# A minibinder against a Pcc1-like subunit of the KEOPS complex

The target was a Pcc1-like subunit from Methanobacteriales, a component of the tRNA-modifying KEOPS complex. Its binding site combined the edge of a β-sheet with the face of a neighbouring helix.

Target sequence: MKPQRIQGEFQIQLEDEKTAHIIWKAIKPEIENSPSTRSKMKMKREDKIIILKIESKDSTAFRAAMNSTLRWIKLAYDIIKLAKGDKLWNFQKTSNTN

Starting minibinder, 67 residues: STVHVFPPTVEIGGLEITIRLELEPDDDDDDDDTYTLTPEVDEEENVLTFTFTDSSGNELVIAVDLN

All structures and outcomes described here were computed, and none was confirmed by experiment.

In the starting model, strand 2 of the binder paired with the target's edge strand through backbone hydrogen bonds from E16, T18, R20, E22 and E24. The binder's intervening I17, I19, L21 and L23 packed against target I6, F10, I12 and F62. Binder strand 5 and the following loop ran along the target helix from S59 to K74. Each variant was made from, and compared with, the best design up to that point, called the working design.

## The paired strand and the helix beside it

The binder with L21F was expected to bind about as avidly as the starting design, and the mutation was not kept. Leucine had packed against target F62, while phenylalanine also reached target G8 and F10. The site apparently had room for a ring but offered no reward for it.

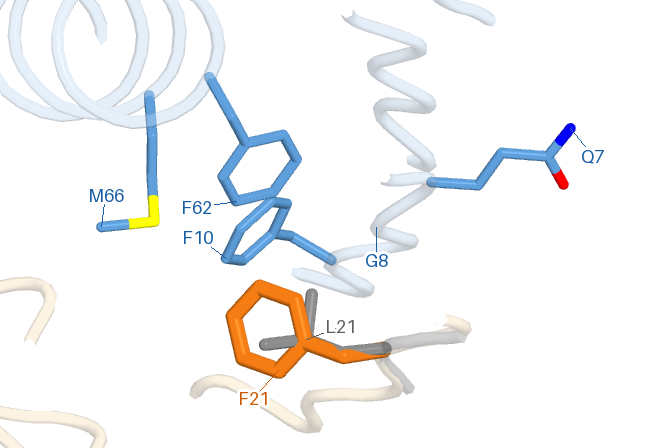
Binder mutation L21F, with the old side chain in gray, the new one in orange, and target Q7, G8, F10, F62 and M66 in blue. In every panel, a dashed line is a polar contact in that particular model; some don't hold up in repeat predictions, and the text doesn't count them.

The binder was next changed by V5T/I62L, and predicted binding was enhanced, making this the working design. Binder position 5, in a loop, had no steady target contact with either residue. In strand 5, I62 had touched target F62, R63 and M66, whereas leucine retained only F62; elsewhere, binder L15 gained contact with target I12. These contacts did not readily explain the gain, and neither mutation was tested alone.

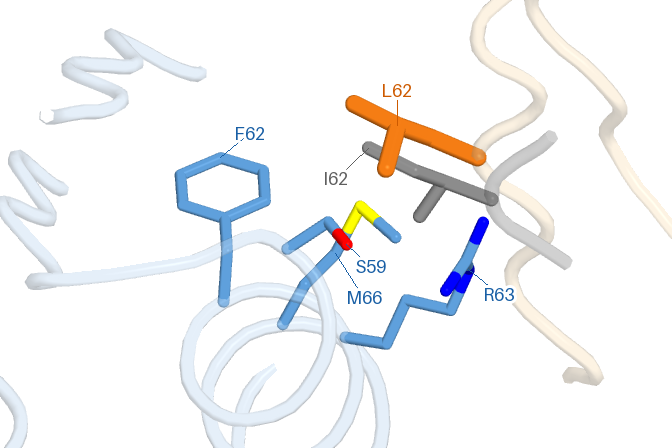
Binder mutation I62L beside target S59, F62, R63 and M66.

When T18R was introduced into the working design, modelled binding was essentially unchanged, so threonine stayed. Both residues formed the backbone hydrogen bond from strand 2 to target Q11, an interaction that needs no particular side chain.

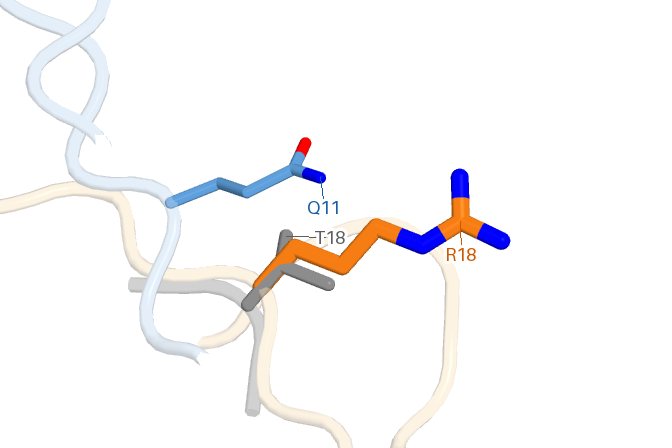
Binder mutation T18R opposite target Q11.

## The loop near the target's N-terminus

Introducing D33F greatly raised the predicted affinity, and the mutation was carried forward. The aspartate, at the end of a run of acidic loop residues, had made no steady target contact, and phenylalanine only grazed target Q4. The binder's terminal N67 also lost a backbone hydrogen bond to target R71. A less charged, more hydrophobic loop may have been favorable, but the contacts did not account for so large an effect.

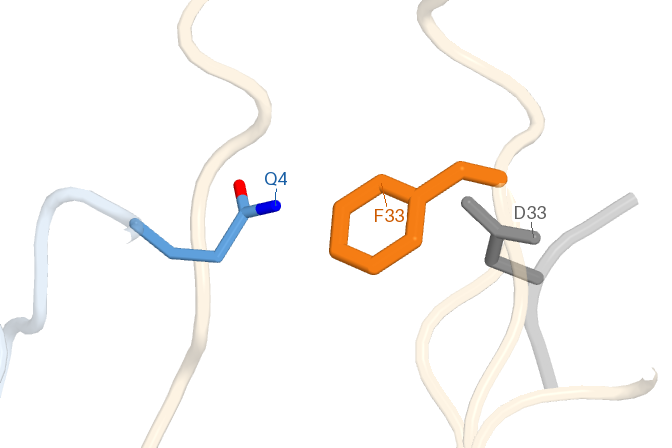
Binder mutation D33F near target Q4.

## Side chains along strand 2

L21A was computed to be a large regression from the working design and was discarded. In the working design, binder L21 rested against target F10 and F62, but alanine merely brushed target Q7 and G8. A methyl group was probably too small to cover these aromatic residues, and new contacts elsewhere, including binder F50 with target F10, did not make up the loss.

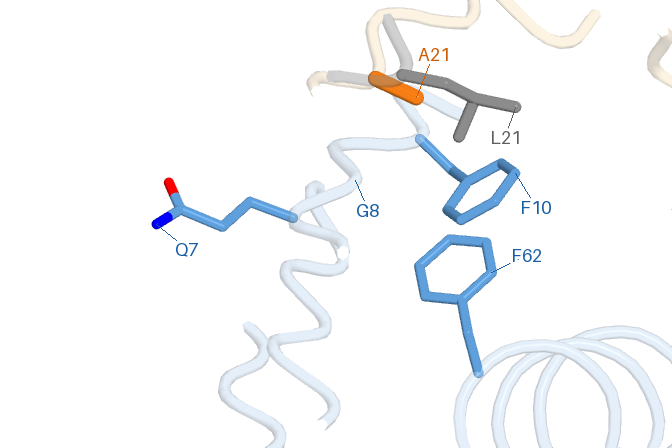
Binder mutation L21A with target Q7, G8, F10 and F62.

In the predictions, the L15F variant seemed to bind less strongly than the working design, which kept its leucine. That residue, at the start of strand 2, had lain against target K74 and Y77. Phenylalanine retained Y77 but exchanged K74 for target I12 and L14, while binder I17 lost target F10 and binder V64 lost target L70. The larger ring may have shifted the binder at the expense of this hydrophobic packing.

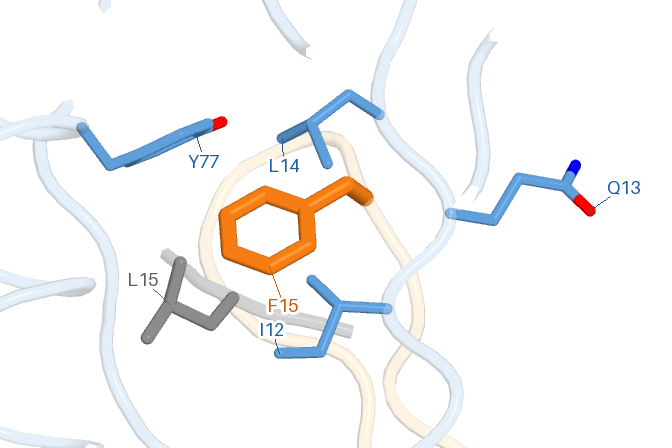
Binder mutation L15F with target I12, Q13, L14 and Y77, the old binder laid onto the new pose.

With E22Q/E59Q, the binder was expected to bind about as avidly as the working design, and neither mutation was retained. Binder Q22 preserved the backbone pairing with target Q7. In strand 5, E59 had lacked a steady partner, and glutamine came only marginally into contact with target M1. Neither negative charge appeared important, although they were removed only together.

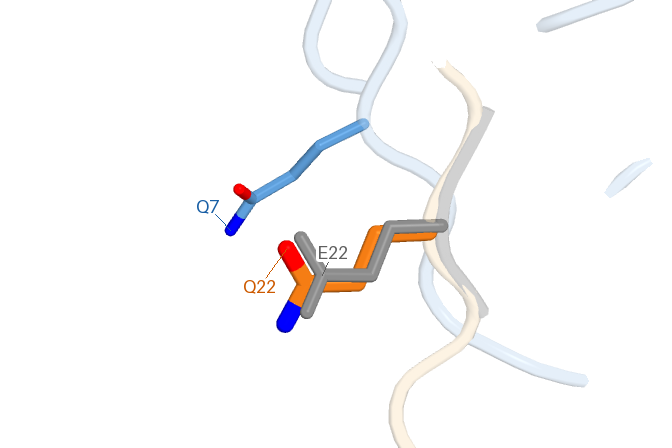
Binder mutation E22Q opposite target Q7.

## The helix face around target L70

Changing the binder by V64L enhanced its predicted binding, and this variant became the working design. Both side chains reached from strand 5 to target M66, N67 and L70, and nearby binder L66 gained contact with target K74. Since the partners of position 64 were unchanged, the longer leucine plausibly filled the same largely hydrophobic space more completely.

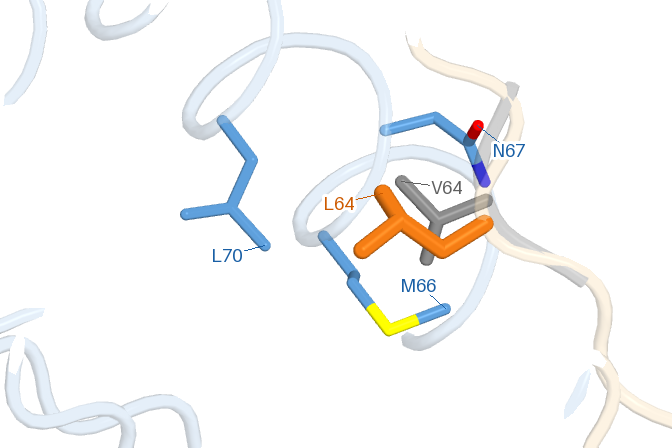
Binder mutation V64L against target M66, N67 and L70.

When L66R was introduced, modelled binding was severely weakened, and the variant was dropped. The leucine, in the loop after strand 5, had packed against target L70, R71 and K74. The variant could not be placed reliably on the target, so its contacts were unknown. A likely cause was the loss of nonpolar packing, perhaps compounded by a positive charge beside two basic residues.

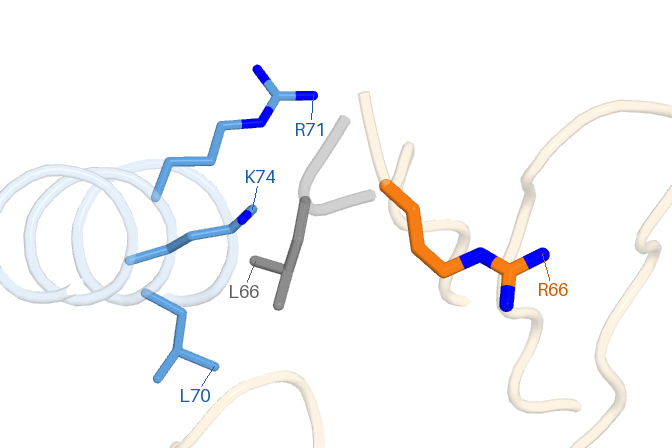
Binder mutation L66R with target L70, R71 and K74, the variant laid onto the earlier design's pose.

## The sheet edge from target R5 to Q11

Introducing T18R into this later working design kept the predicted affinity about level, and it was again set aside. Arginine maintained the backbone bond to target Q11 and this time also packed against that residue, a contact that evidently added little.

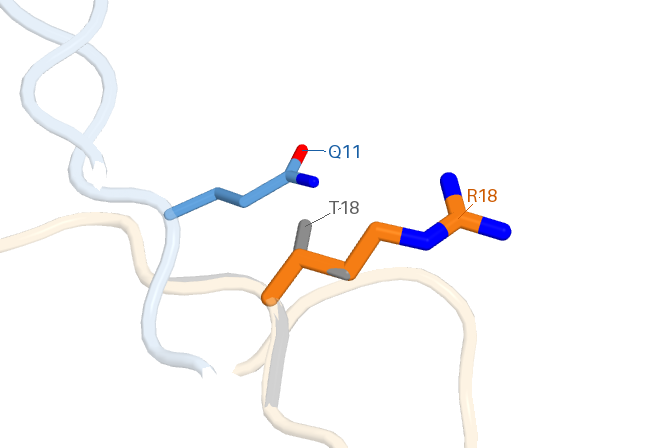
Binder mutation T18R alongside target Q11.

L21F, also repeated, amounted to no computed change from the working design and was not adopted. The ring added target F10 to the contact that leucine made with target F62. Taken with the alanine result, this suggested that binder position 21 needed hydrophobic bulk and that leucine supplied enough.

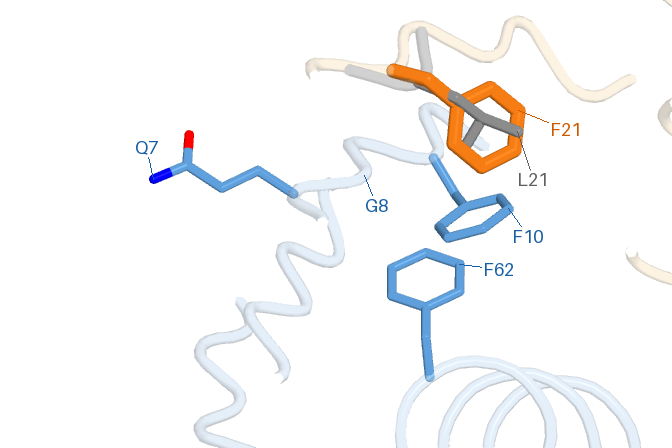
Binder mutation L21F with target Q7, G8, F10 and F62.

The E24Q variant appeared, in the model, to bind about as strongly as the working design, so glutamate remained. At this end of strand 2, glutamine kept the backbone pairing and packing with target R5 but gave up the salt bridge to it and a hydrogen bond to target Q7. Those polar interactions probably contributed little, as is common where water competes for them.

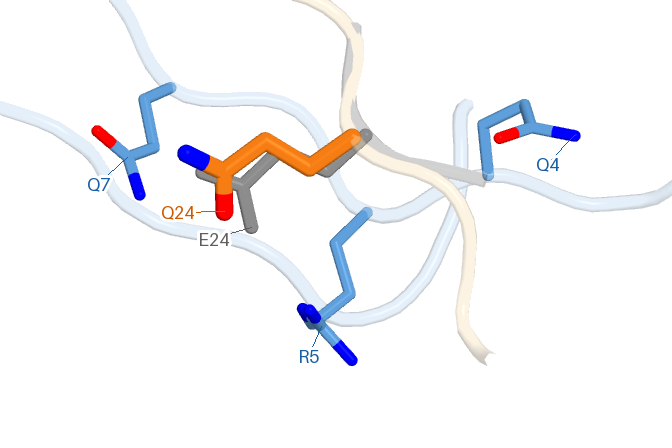
Binder mutation E24Q near target Q4, R5 and Q7.

## Strand 5 and the following loop

The binder with L66V was expected to bind less avidly than the working design and was not pursued. Valine still touched target L70 and K74 but lacked leucine's contact with target R71. Hydrophobic character alone thus seemed insufficient here, with side-chain reach also playing a part.

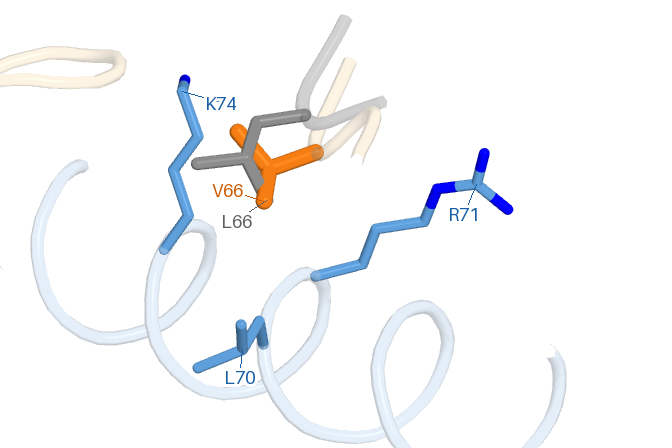
Binder mutation L66V against target L70, R71 and K74.

The double mutation R20A/L62A brought a large impairment in predicted binding and was rejected. Binder R20 had paired through its backbone with target E9, and binder L62 had packed against target S59 and F62; the variant had no dependable pose. Because alanine can still form backbone bonds, lost leucine packing was a plausible cause. Alanine at position 20 might also have destabilized strand 2, however, and the two effects could not be separated.

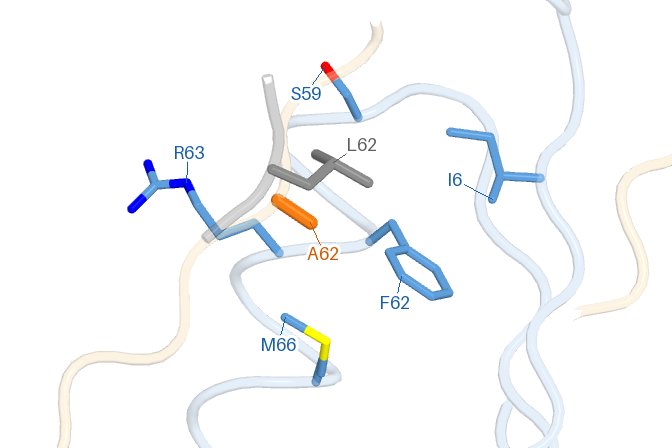
Binder mutation L62A with target I6, S59, F62, R63 and M66.

When L60W was placed in strand 5, modelled binding was sharply weakened, and leucine was retained. It had contacted target M1 and S59, whereas tryptophan lay along target M1, K2 and P3. Binder D54 and N58 also lost their contacts with target M1. The bulky indole may have fitted poorly beside the helix and rearranged the target's N-terminus.

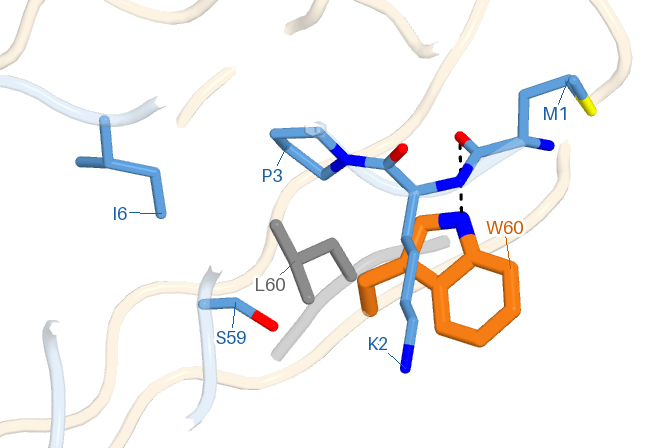
Binder mutation L60W with target M1, K2, P3, I6 and S59.

Introducing L66D greatly lowered the predicted affinity, and the working design stood. No reliable binding pose emerged to compare with leucine's packing on target L70, R71 and K74. Aspartate might have seemed a good match for the two basic residues, yet both charges had now fared badly here. This pointed to a need for nonpolar contact with target L70 and the aliphatic stems of R71 and K74.

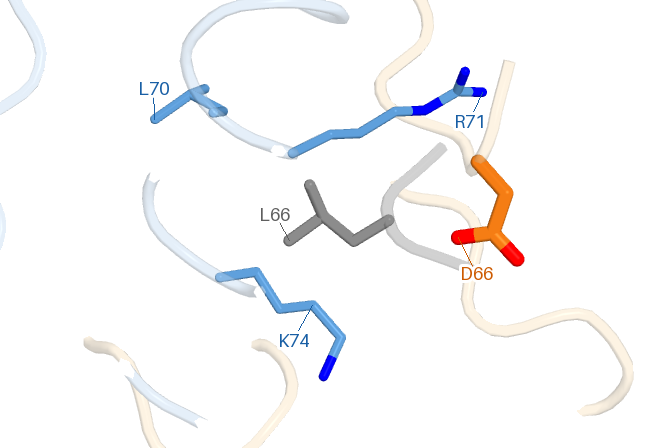
Binder mutation L66D with target L70, R71 and K74, the variant laid onto the earlier design's pose.

## Strand 2 and the acidic loop

E16N produced no appreciable computed change from the working design and was left out. Asparagine lost glutamate's packing against target Q13 but kept the backbone hydrogen bond to it, again suggesting that the main chain mattered most at the pairing positions.

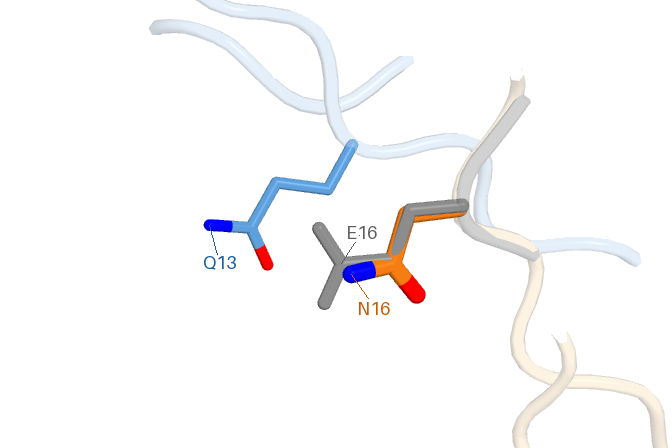
Binder mutation E16N opposite target Q13.

The E16P/L21F variant seemed from the prediction to bind less strongly than the working design and was not kept. Binder P16 retained a backbone bond with target Q13, and F21 packed on target F62 as leucine had, but binder G14 lost its hydrogen bond to target Y77. L21F alone had been neutral in this background, which implicated the proline, alone or in combination. Its rigid ring and missing amide hydrogen may have strained the strand.

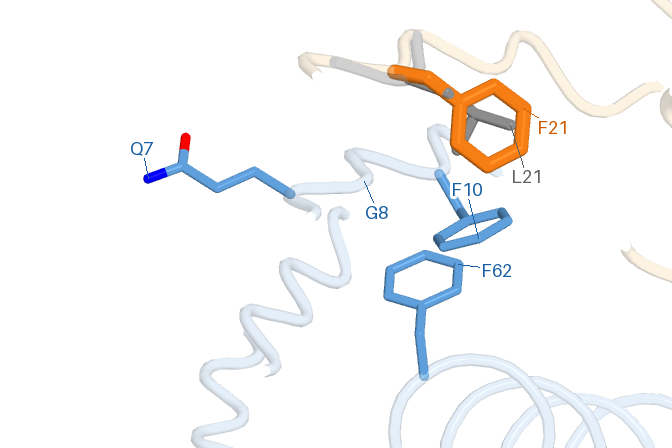
Binder mutation L21F, from the E16P/L21F variant, with target Q7, G8, F10 and F62.

The binder with F33T was expected to bind less avidly than the working design, so phenylalanine stayed. Neither loop residue held a steady target contact in these models, leaving the difference unexplained. Since threonine is also uncharged, the earlier benefit of D33F probably involved more than removing a charge.

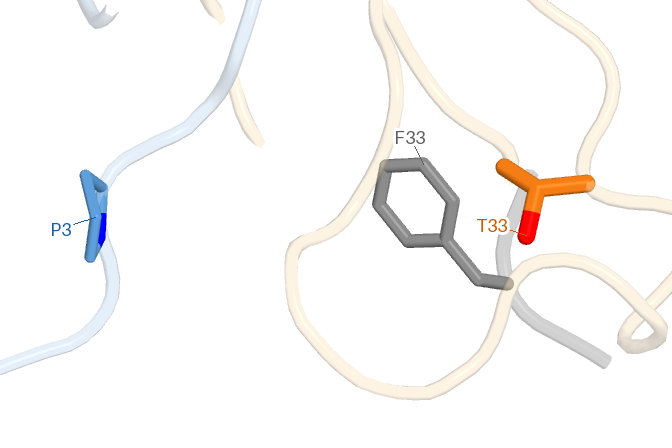
Binder mutation F33T near target P3.

## The interface as a whole

The best design was the starting binder with V5T/D33F/I62L/V64L. It was predicted to bind far better than the start, and its interface was modelled with confidence.

Final sequence: STVHTFPPTVEIGGLEITIRLELEPDDDDDDDFTYTLTPEVDEEENVLTFTFTDSSGNELVLALDLN

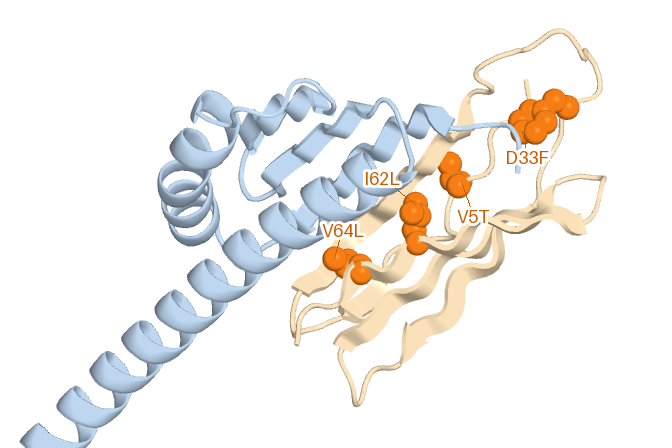
The whole final complex, with the target in pale blue, the binder in pale orange, and the side chains of V5T/D33F/I62L/V64L as orange spheres.

The predictions favored a binder that extended the target's sheet and covered the adjacent helix with aliphatic side chains. Binder positions 16, 18, 20, 22 and 24 carried the backbone pairing with target R5 to Q13. Polar replacements at 16, 18, 22 and 24 made little difference, whereas proline at 16 appeared best avoided. Binder I17, I19 and L23 packed on the sheet, and the backbone of A63 and D65 bonded to the helix, although these positions were never varied.

Among the binder's packing positions, the predictions favored leucine or phenylalanine at 21, facing target F62, and leucine at 64 and 66, around target L70. Leucine also seemed suitable at 62, on evidence from double mutations only, and phenylalanine was preferred at loop position 33 for reasons the contacts did not reveal. The changes to avoid were the larger aromatics tried at 15 and 60, alanine at 21, a shorter side chain at 66 and, especially, a charge of either sign at that position.